# A minibinder against a GCN5 family acetyltransferase

An arginine on one of the target's helices stood at the center of the binding site, touched by both helices of a 66-residue minibinder. The target was a GCN5 family acetyltransferase from Pseudomonadota.

Target sequence: MHIRKATIDDAPASFAVRRAAILAQCGDHYPMEDLVTWTSGAMSTAFAQRVAGHFHVAVVENEVVGTGMLDLTTAKIDAIFVLPGYMGQGVGRALMDHLEAIARDAGLAQIELEATLNAAPFYRKLGFEGDGRSVYHSSLGVSLACVPMSKRLGC

Starting binder: MEFTPEQQAILERYMAEFAASEKLYIKNGLDTERFRRYRELFEKLVVKRILNGDVEDDDVDMLAPS

Co-folded model of the target and the binder:
């Protein structure tokens, strides 16, 4: 497995990974209709441009098996998705370690994310803090309960 | 109900992109009955959006990690 910056050619695979990961990981924590709505978009030019500009991908045997996004302007991590068959193999942690290294090198004092309810324990093990509840409002027309979390990147 | 050629092209794009995700889900040995129910709801939602002219582009947002 290796992690690299995405190119625009990774957009179709990244989009497919997102849908599969959401279904597999969130299915017992959110109503099926909400997950359908959350994954109901088509792959757009805007998504492909975001992949090319901000995504990193985890690759195994020339296959994208995970994604992650860091926006250095907002210090926000988004779009951490791992294929179901690669769960429990350290892919998510490797993506997070990679993004955190980039954030530290850029001099960011803190990074933030919004976790799905099922994912909050994973981020807590990585040193993220947050036990509150909020609502994520998707542009696709769904509202999802989430856990806002942050991690200080100081010495 | 019959779609215009433009509406049909939109549906075909959505279902082609969906099929790529379905292949990955099946390849990874996960519950195909859950995915089958998801597919039914997804297709109904896409058809409804096409008929209403309400087609979304993308959404990159909240984390669902492993």
């Amino acid at each position: 497995m290796h992690i690299r910056k995405a190119t625009i050619d990774d957009a179709p695979a990244s989009f497919a990974v997102r849908r599969a990961a959401i279904l597999a990981q969130c299915g017992d924590h959110y109503p099926m209709e909400d997950l359908v709505t959350w994954t109901s978009g088509a792959m757009s030019t805007a998504f492909a441009q975001r992949v090319a500009g901000h995504f990193h991908v985890a690759v195994v045997e020339n296959e994208v098996v995970g994604t992650g996004m860091l926006d250095l302007t907002t210090a926000k991590i988004d779009a951490i998705f791992v294929l179901p068959g690669y769960m429990g193999q350290g892919v998510g942690r490797a993506l997070m370690d990679h993004l955190e290294a980039i954030a530290r090198d850029a001099g960011l004092a803190q990074i933030e994310l919004e976790a799905t309810l099922n994912a909050a324990p994973f981020y807590r093990k990585l040193g993220f803090e947050g036990d509150g509840r909020s609502v994520y409002h998707s542009s696709l027309g769904v509202s999802l309960a989430c856990v806002p979390m942050s991690k200080r990147l100081g010495c | 109900m019959e779609f215009t050629p433009e509406q049909q092209a939109i549906l075909e794009r959505y279902m082609a992109e969906f099929a790529a995700s379905e292949k990955l889900y099946i390849k990874n040995g996960l519950d195909t009955e859950r995915f089958r129910r998801y597919r039914e709801l997804f297709e109904k939602l896409v058809v409804k959006r096409i008929l209403n002219g309400d087609v979304e582009d993308d959404d990159v947002d909240m984390l669902a990690p492993s």

All structures and binding outcomes here were predicted by computation, and none came from an assay. Each trial applied mutations to the best design so far, called the incumbent, and was judged against it.

## Trial 1: Arg34Trp, Leu41Lys, Glu56Ile

On the binder's second helix, Arg34 formed a salt bridge with target Asp28 and hydrogen-bonded to the Gly27 backbone, while Leu41 lay against target Met32 and Val36. Loop residue Glu56 had no consistent partner.

Predicted binding was much weaker, and the variant could not be placed reliably. Removing a salt bridge while putting charge against a nonpolar patch was a plausible cause.

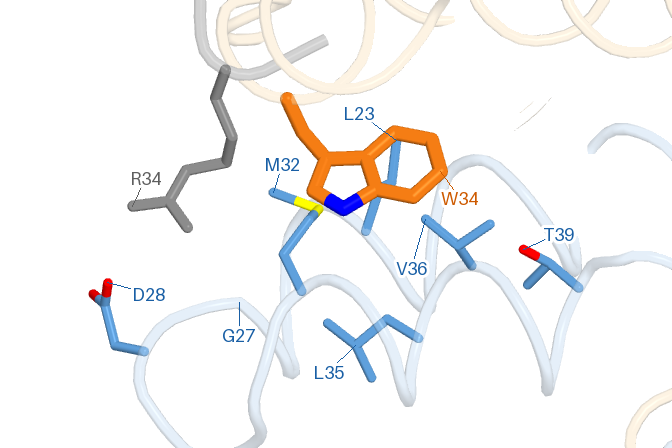
Arg34Trp overlaid on the incumbent's pose, with the old side chain gray, the new one orange, and target residues including Gly27, Asp28 and Met32 blue. Only one of the repeated predictions is pictured each time, with dashes for its possible hydrogen bonds; the discussion ignores those that don't recur across predictions.

## Trial 2: Glu17Lys, Phe35Pro

Glu17, on the binder's first helix, touched target Ala42 and hydrogen-bonded to Arg19 and the Met43 backbone. Phe35, on the second, rested on target Leu23.

The variant underperformed in silico, and its position on the target was uncertain. Lysine's side chain cannot accept a hydrogen bond as glutamate's does, and proline disrupts helices, so either could have contributed.

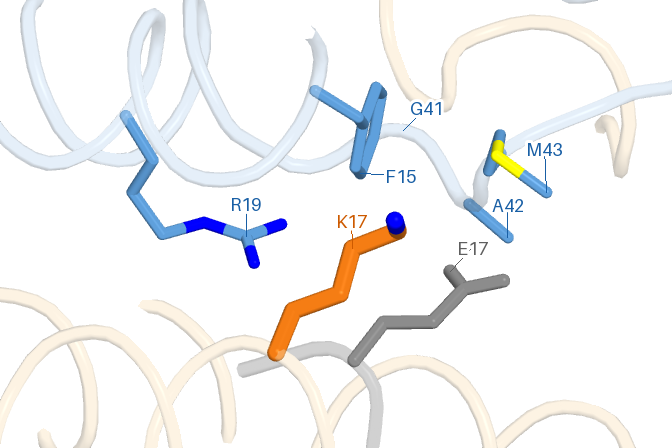
Glu17Lys overlaid on the incumbent's pose, near target Arg19, Ala42 and Met43.

## Trial 3: Glu17Phe, Asn28Arg, Pro65Ile

Binder Glu17 and Asn28 hydrogen-bonded to the target backbone at Met43 and Gly85, respectively. Pro65, in the binder's C-terminal tail, grazed target Ile80, Thr116 and Tyr123.

Computed binding went down sharply, leaving no dependable model of the complex. The larger side chains may have upset backbone recognition at two points along the first helix.

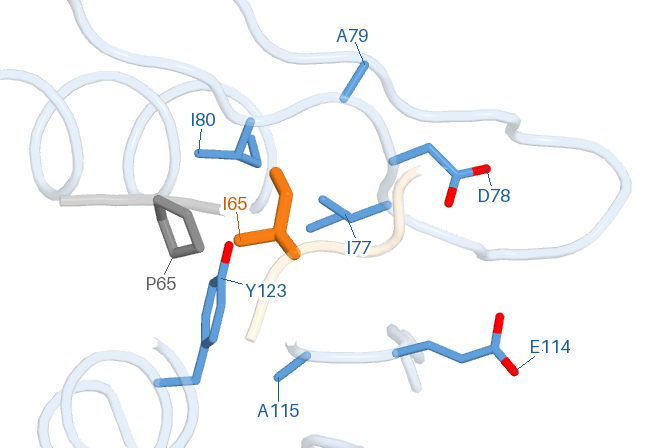
Pro65Ile overlaid on the incumbent's pose, near target Ile80, Glu114 and Tyr123.

## Trial 4: Tyr38Ile, Leu63Ile

Tyr38, on the binder's second helix, lay against target Arg19, Leu23, Met32 and Val36 and hydrogen-bonded to Thr39. Tail residue Leu63 brushed target Asp78 and Glu114.

Predicted binding was essentially unchanged, and the incumbent stayed. Ile38 still reached target Leu23 and Met32, and the Ile63 backbone bonded to target Asp78. A smaller nonpolar residue seemed tolerable at position 38, although gains elsewhere could have masked a cost.

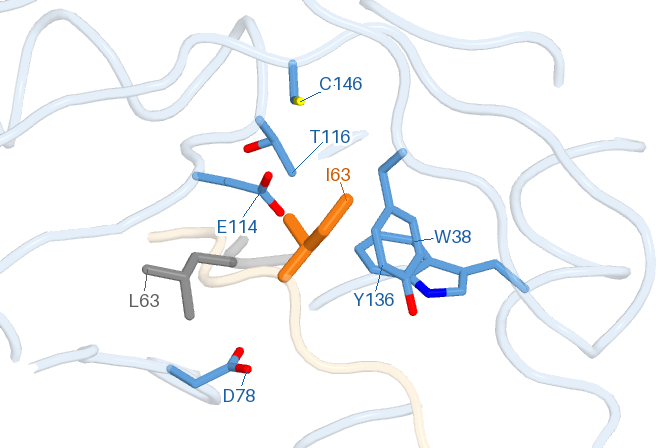
Leu63Ile near target Trp38, Asp78 and Glu114, with the incumbent superimposed on the new pose.

## Trial 5: Asn28Ser, Met62Asp, Ser66Gln

Binder Asn28 bonded to the backbone of target Gly85. In the tail, Met62 skimmed target Tyr136, and the Ser66 backbone bonded to target Gln25.

The calculation strongly favored this variant, which became the incumbent. Ser28 rested on target Pro84, Asp62 formed a salt bridge with target Arg18, and Gln66 met target Ile80 while its backbone bonded to Tyr123. Better anchoring of the tail was a likely reason, but no mutation was tested alone.

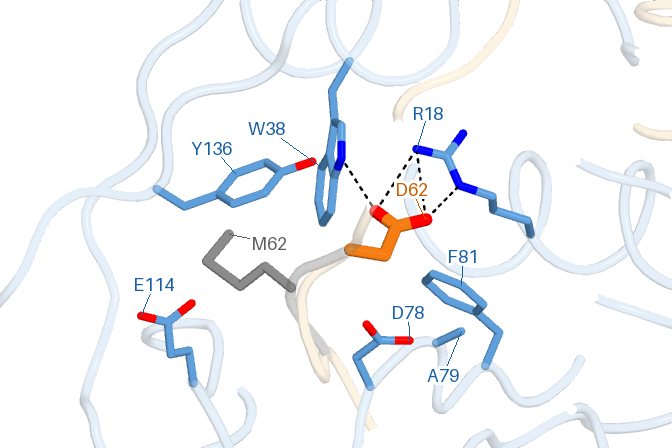
Met62Asp amid target Arg18, Trp38, Asp78 and Tyr136.

## Trial 6: Arg13Gln, Ala20Thr, Glu56Leu

On the binder's first helix, Arg13 bonded to the backbone of target Met43, and Ala20 just reached target Ala16. Binder Glu56 remained unengaged.

Computed binding held level, so the mutations were not kept. Gln13 lost the hydrogen bond, Thr20 settled against target Ala16, and Leu56 found no partner. Small gains and losses may have cancelled.

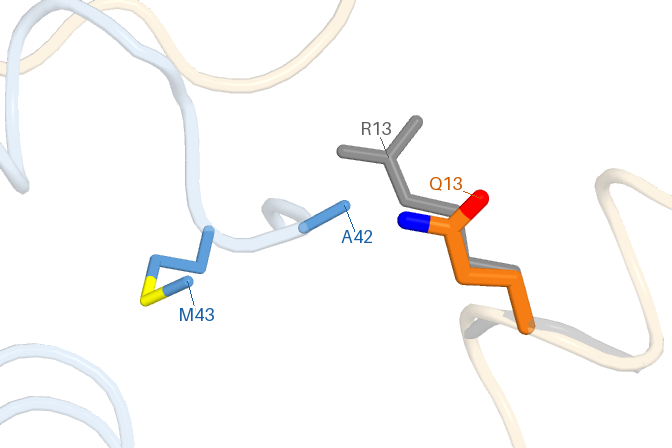
Arg13Gln beside target Ala42 and Met43.

## Trial 7: Arg37Lys, Leu63Tyr, Ala64Leu

Arg37, on the binder's second helix, leaned on target Met32. In the tail, Leu63 lightly contacted target Asp78, Ala79, Phe81 and Tyr136, and Ala64 grazed target Glu114.

The calculation showed no clear preference, and the incumbent remained. Lys37 preserved the Met32 contact, as suits another long basic side chain. Tyr63 reached target Phe47 and Leu64 target Asp78, without evident net benefit.

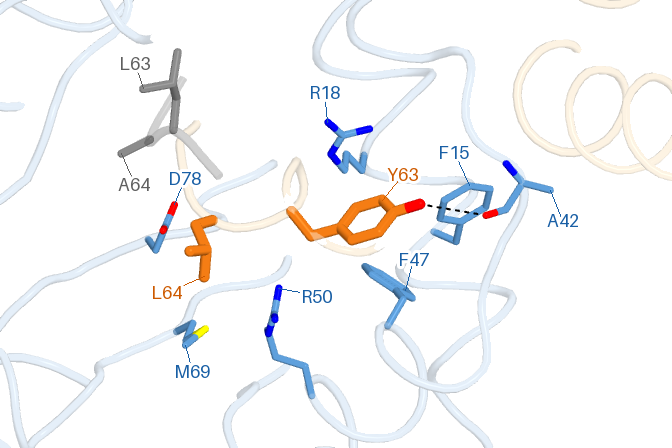
Leu63Tyr and Ala64Leu near target Phe47, Arg50 and Asp78, with the incumbent superimposed on the new pose.

## Trial 8: Phe18Glu, Ser21Leu, Asp62Leu

On the binder's first helix, Phe18 covered target Arg19 and Leu23, and Ser21 hydrogen-bonded to target Arg19 and the Ala16 backbone. Asp62 paired with target Arg18.

The variant underperformed in silico by a wide margin. Glu18 made no lasting contact, Leu21 touched target Arg19 and Ala20 without serine's hydrogen bonds, and Leu62 shifted to target Phe47, Arg50 and Ala79. The new contacts apparently could not replace the lost aromatic packing and polar pairings.

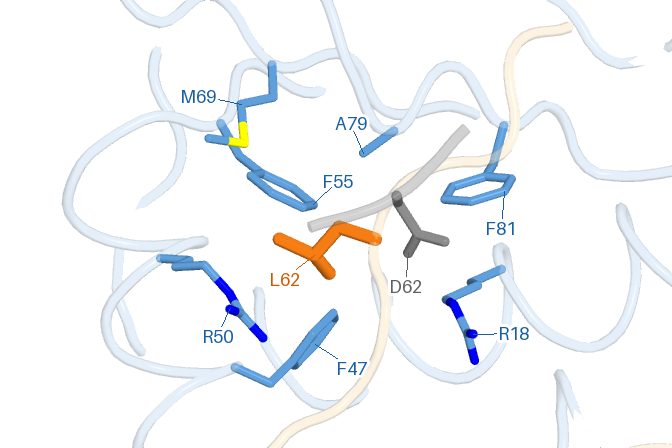
Asp62Leu amid target Arg18, Phe47, Arg50 and Ala79.

## Trial 9: Tyr38Trp, Asp62His, Pro65Tyr

Binder Tyr38 occupied the target patch of Leu23, Met32, Leu35 and Val36. Asp62 held its salt bridge, and Pro65 sat loosely by target Ile80, Thr116 and Tyr123.

Predicted binding was weaker. Trp38 kept the same partners, His62 turned to target Asp78, Glu114 and Tyr136, and Tyr65 gained contacts including target Gln25 and Phe81. Losing the salt bridge, along with binder Gln66's contact with target Ile80, may have outweighed these additions.

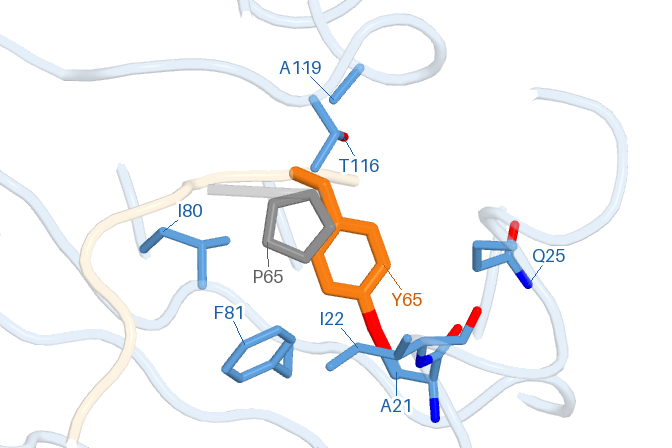
Pro65Tyr amid target Ala21, Gln25, Phe81 and Thr116.

## Trial 10: Tyr25Phe, Leu45Phe, Asp62Met

Tyr25, on the binder's first helix, lay against target Leu23 and Ala24. Leu45, on the second, skimmed target Val36, Thr37 and Ser40, while Asp62 paired with target Arg18.

Computed binding fell steeply. Phe25 retained only Leu23, Phe45 pressed on Thr37 and Ser40, and Met62 moved to target Arg50 and Phe55. The missing salt bridge was again a suspect, though a bulkier residue 45 might also have shifted the helices.

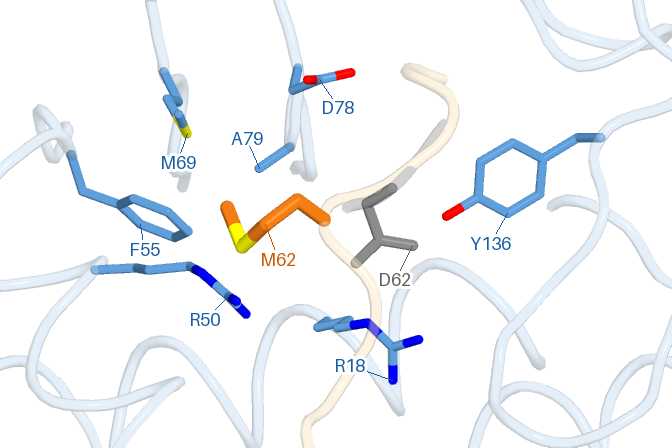
Asp62Met amid target Arg18, Arg50, Phe55 and Tyr136.

## Trial 11: Glu17Tyr, Phe42Met, Arg49Leu

These binder residues converged on one target loop. Glu17 bonded to its backbone at Met43. From the second helix, Phe42 touched target Ser40, and Arg49 hydrogen-bonded to that serine and to the backbone of target Leu140.

The calculation heavily disfavored the variant and gave it no trustworthy placement. Stripping several hydrogen bonds from around one loop probably contributed.

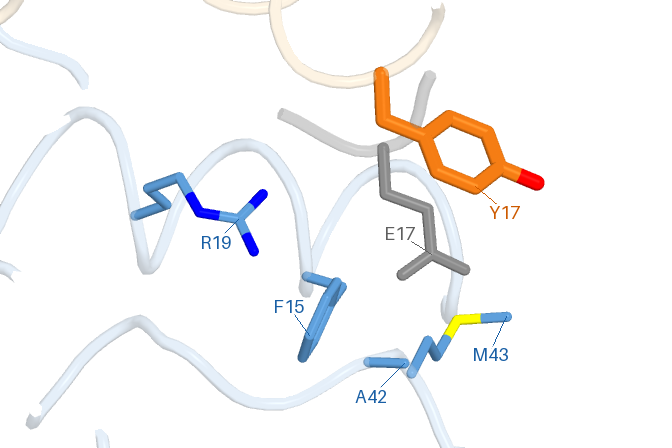
Glu17Tyr overlaid on the incumbent's pose, near target Arg19, Ala42 and Met43.

## Trial 12: Phe18Trp, Leu63Tyr

Binder Phe18 rested on target Arg19 and Leu23, while Leu63 made only glancing contacts around target Asp78 and Tyr136.

This variant outperformed the incumbent in silico and replaced it. Trp18 kept both partners, perhaps covering them more fully with its larger ring. Tyr63 met target Lys76, and binder Pro65 and Gln66 gained contacts with target Trp38 and with Ile77 and Asp78, respectively. Leu63Tyr had brought no net gain in trial 7, but its companions and contacts differed there, so credit could not go to tryptophan alone.

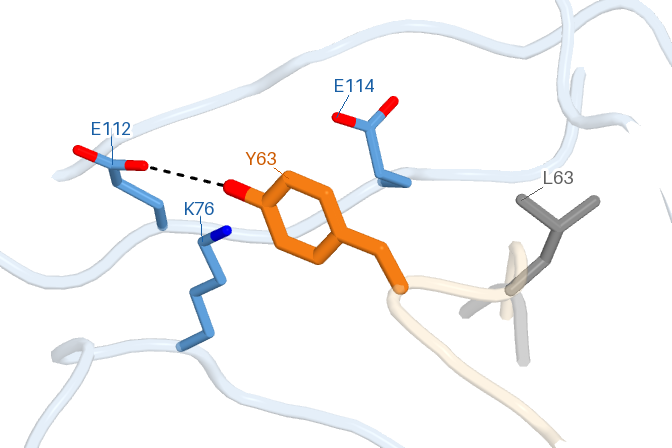
Leu63Tyr near target Lys76, Glu112 and Glu114, with the previous incumbent superimposed on the new pose.

## Trial 13: Asp58Asn, Ala64Leu, Pro65Ala

In the binder's tail, Asp58 brushed target Ser44, Ala64 touched target Tyr136, and Pro65 nestled among target Trp38, Thr116, Tyr136 and Cys146.

Computed binding went down. Asn58 engaged target Ser44 and Leu140, Leu64 took over proline's site, and Ala65 moved to target Ile80, Leu113 and Tyr123. Binder Gln66 exchanged its bonds to target Ile77 and Ala79 for others. The shifted tail, lacking proline's rigidity, may have fitted less well despite its new contacts.

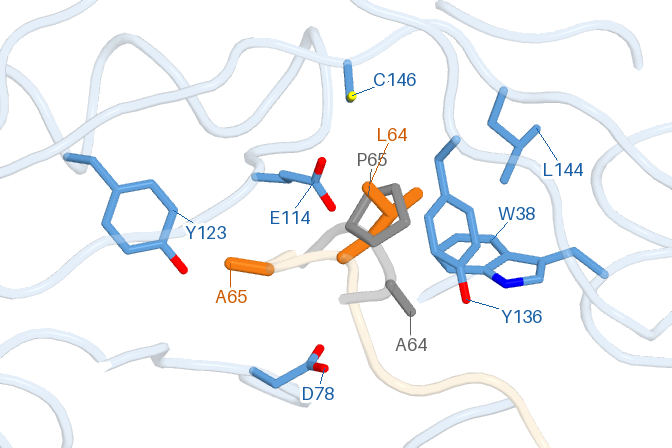
Pro65Ala and Ala64Leu near target Trp38, Tyr123 and Tyr136, with the incumbent superimposed on the new pose.

## Trial 14: Leu41Met, Ala64Leu

Binder Leu41 sat on target Met32 and Val36, and Ala64 on target Tyr136.

The pair was disfavored by the calculation. Met41 kept leucine's partners and added target Glu33. Leu64 again reached target Trp38 and Thr116, which binder Pro65 lost, and Tyr63 left target Lys76. Competition with proline could explain why Ala64Leu was tolerated in trial 7, before proline had settled there.

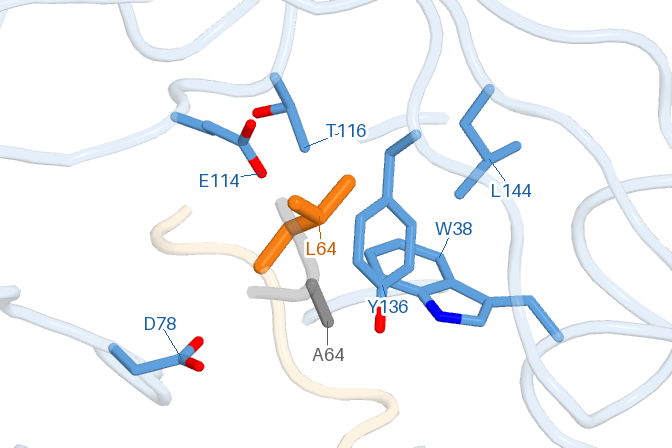
Ala64Leu amid target Trp38, Glu114, Thr116 and Tyr136.

## Trial 15: Tyr25Phe, Asp58Glu, Asp62Glu

Binder Tyr25 touched target Ala24, and Asp58 grazed target Ser44. In this incumbent, Asp62 no longer had a stable partner.

Predicted binding was weaker. Phe25 contacted target Leu23 and Ala24, both glutamates only skimmed the surface, and binder Gln66 lost its bond to target Ala79. These modest changes did not clearly explain the result.

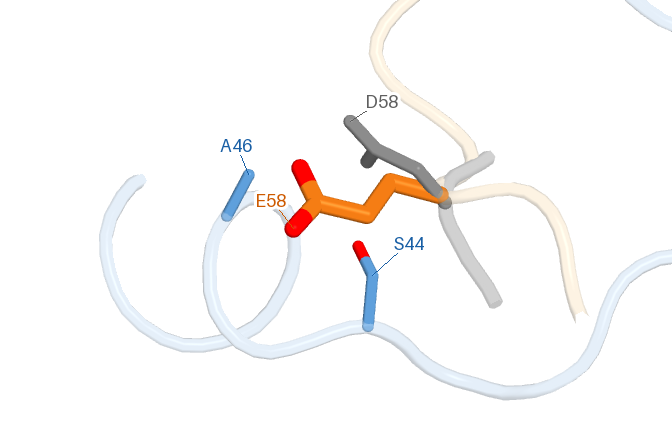
Asp58Glu beside target Ser44 and Ala46.

## Trial 16: Tyr38Glu, Phe42Lys

Binder Tyr38 covered target Leu23, Met32, Leu35 and Val36 and bonded to the Leu23 backbone. Phe42 lay against target Arg19 and Ser40.

Computed binding dropped greatly, and no reliable arrangement emerged. Burying glutamate in a nonpolar patch and bringing lysine near an arginine were both likely to be costly.

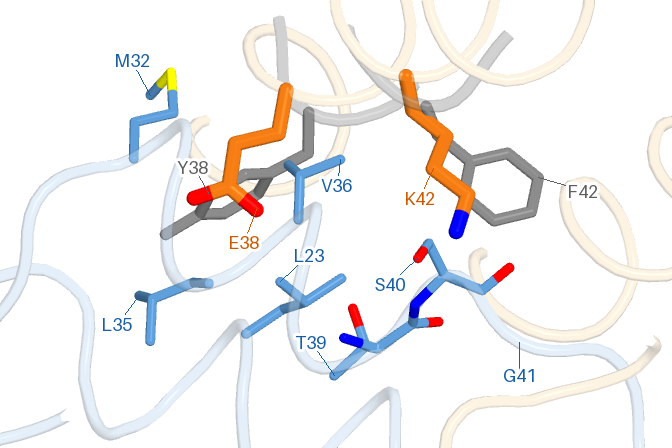
Tyr38Glu and Phe42Lys overlaid on the incumbent's pose, near target Leu23, Met32, Val36 and Ser40.

## The resulting design and what the predictions favored

The best design came from trial 12 and carried Phe18Trp, Asn28Ser, Met62Asp, Leu63Tyr and Ser66Gln. Its predicted binding was much stronger than the starting design's, and its interface was modelled with confidence.

Final binder: MEFTPEQQAILERYMAEWAASEKLYIKSGLDTERFRRYRELFEKLVVKRILNGDVEDDDVDDYAPQ

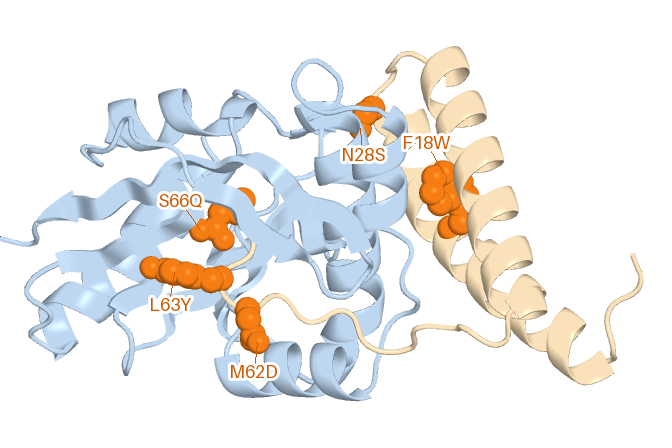
The final complex, with the target pale blue, the binder pale orange and side chains that differ from the start as orange spheres.

Because mutations came in groups, preferences at single positions remained inferences. On the binder's first helix, the predictions favored an aromatic residue at 18 over target Arg19 and Leu23, with Glu17, Ser21 and Ser28 hydrogen-bonding to the target backbone. On the second, they favored hydrophobic residues at 38, 41 and 42, flanked by Arg34 for target Asp28 and Arg49 for target Ser40.

In the tail, they favored Tyr63, a small residue at 64, proline at 65 against target Trp38 and Tyr136, and glutamine at 66 for hydrogen bonds to the target backbone. Every variant that replaced binder Asp62 underperformed in silico, although its salt bridge was absent from the final model.

The calculation disfavored variants that put charge at binder positions 18, 38, 41 or 42, replaced Glu17 or Tyr25, introduced proline into the second helix, or displaced Pro65 with a bulky neighbor.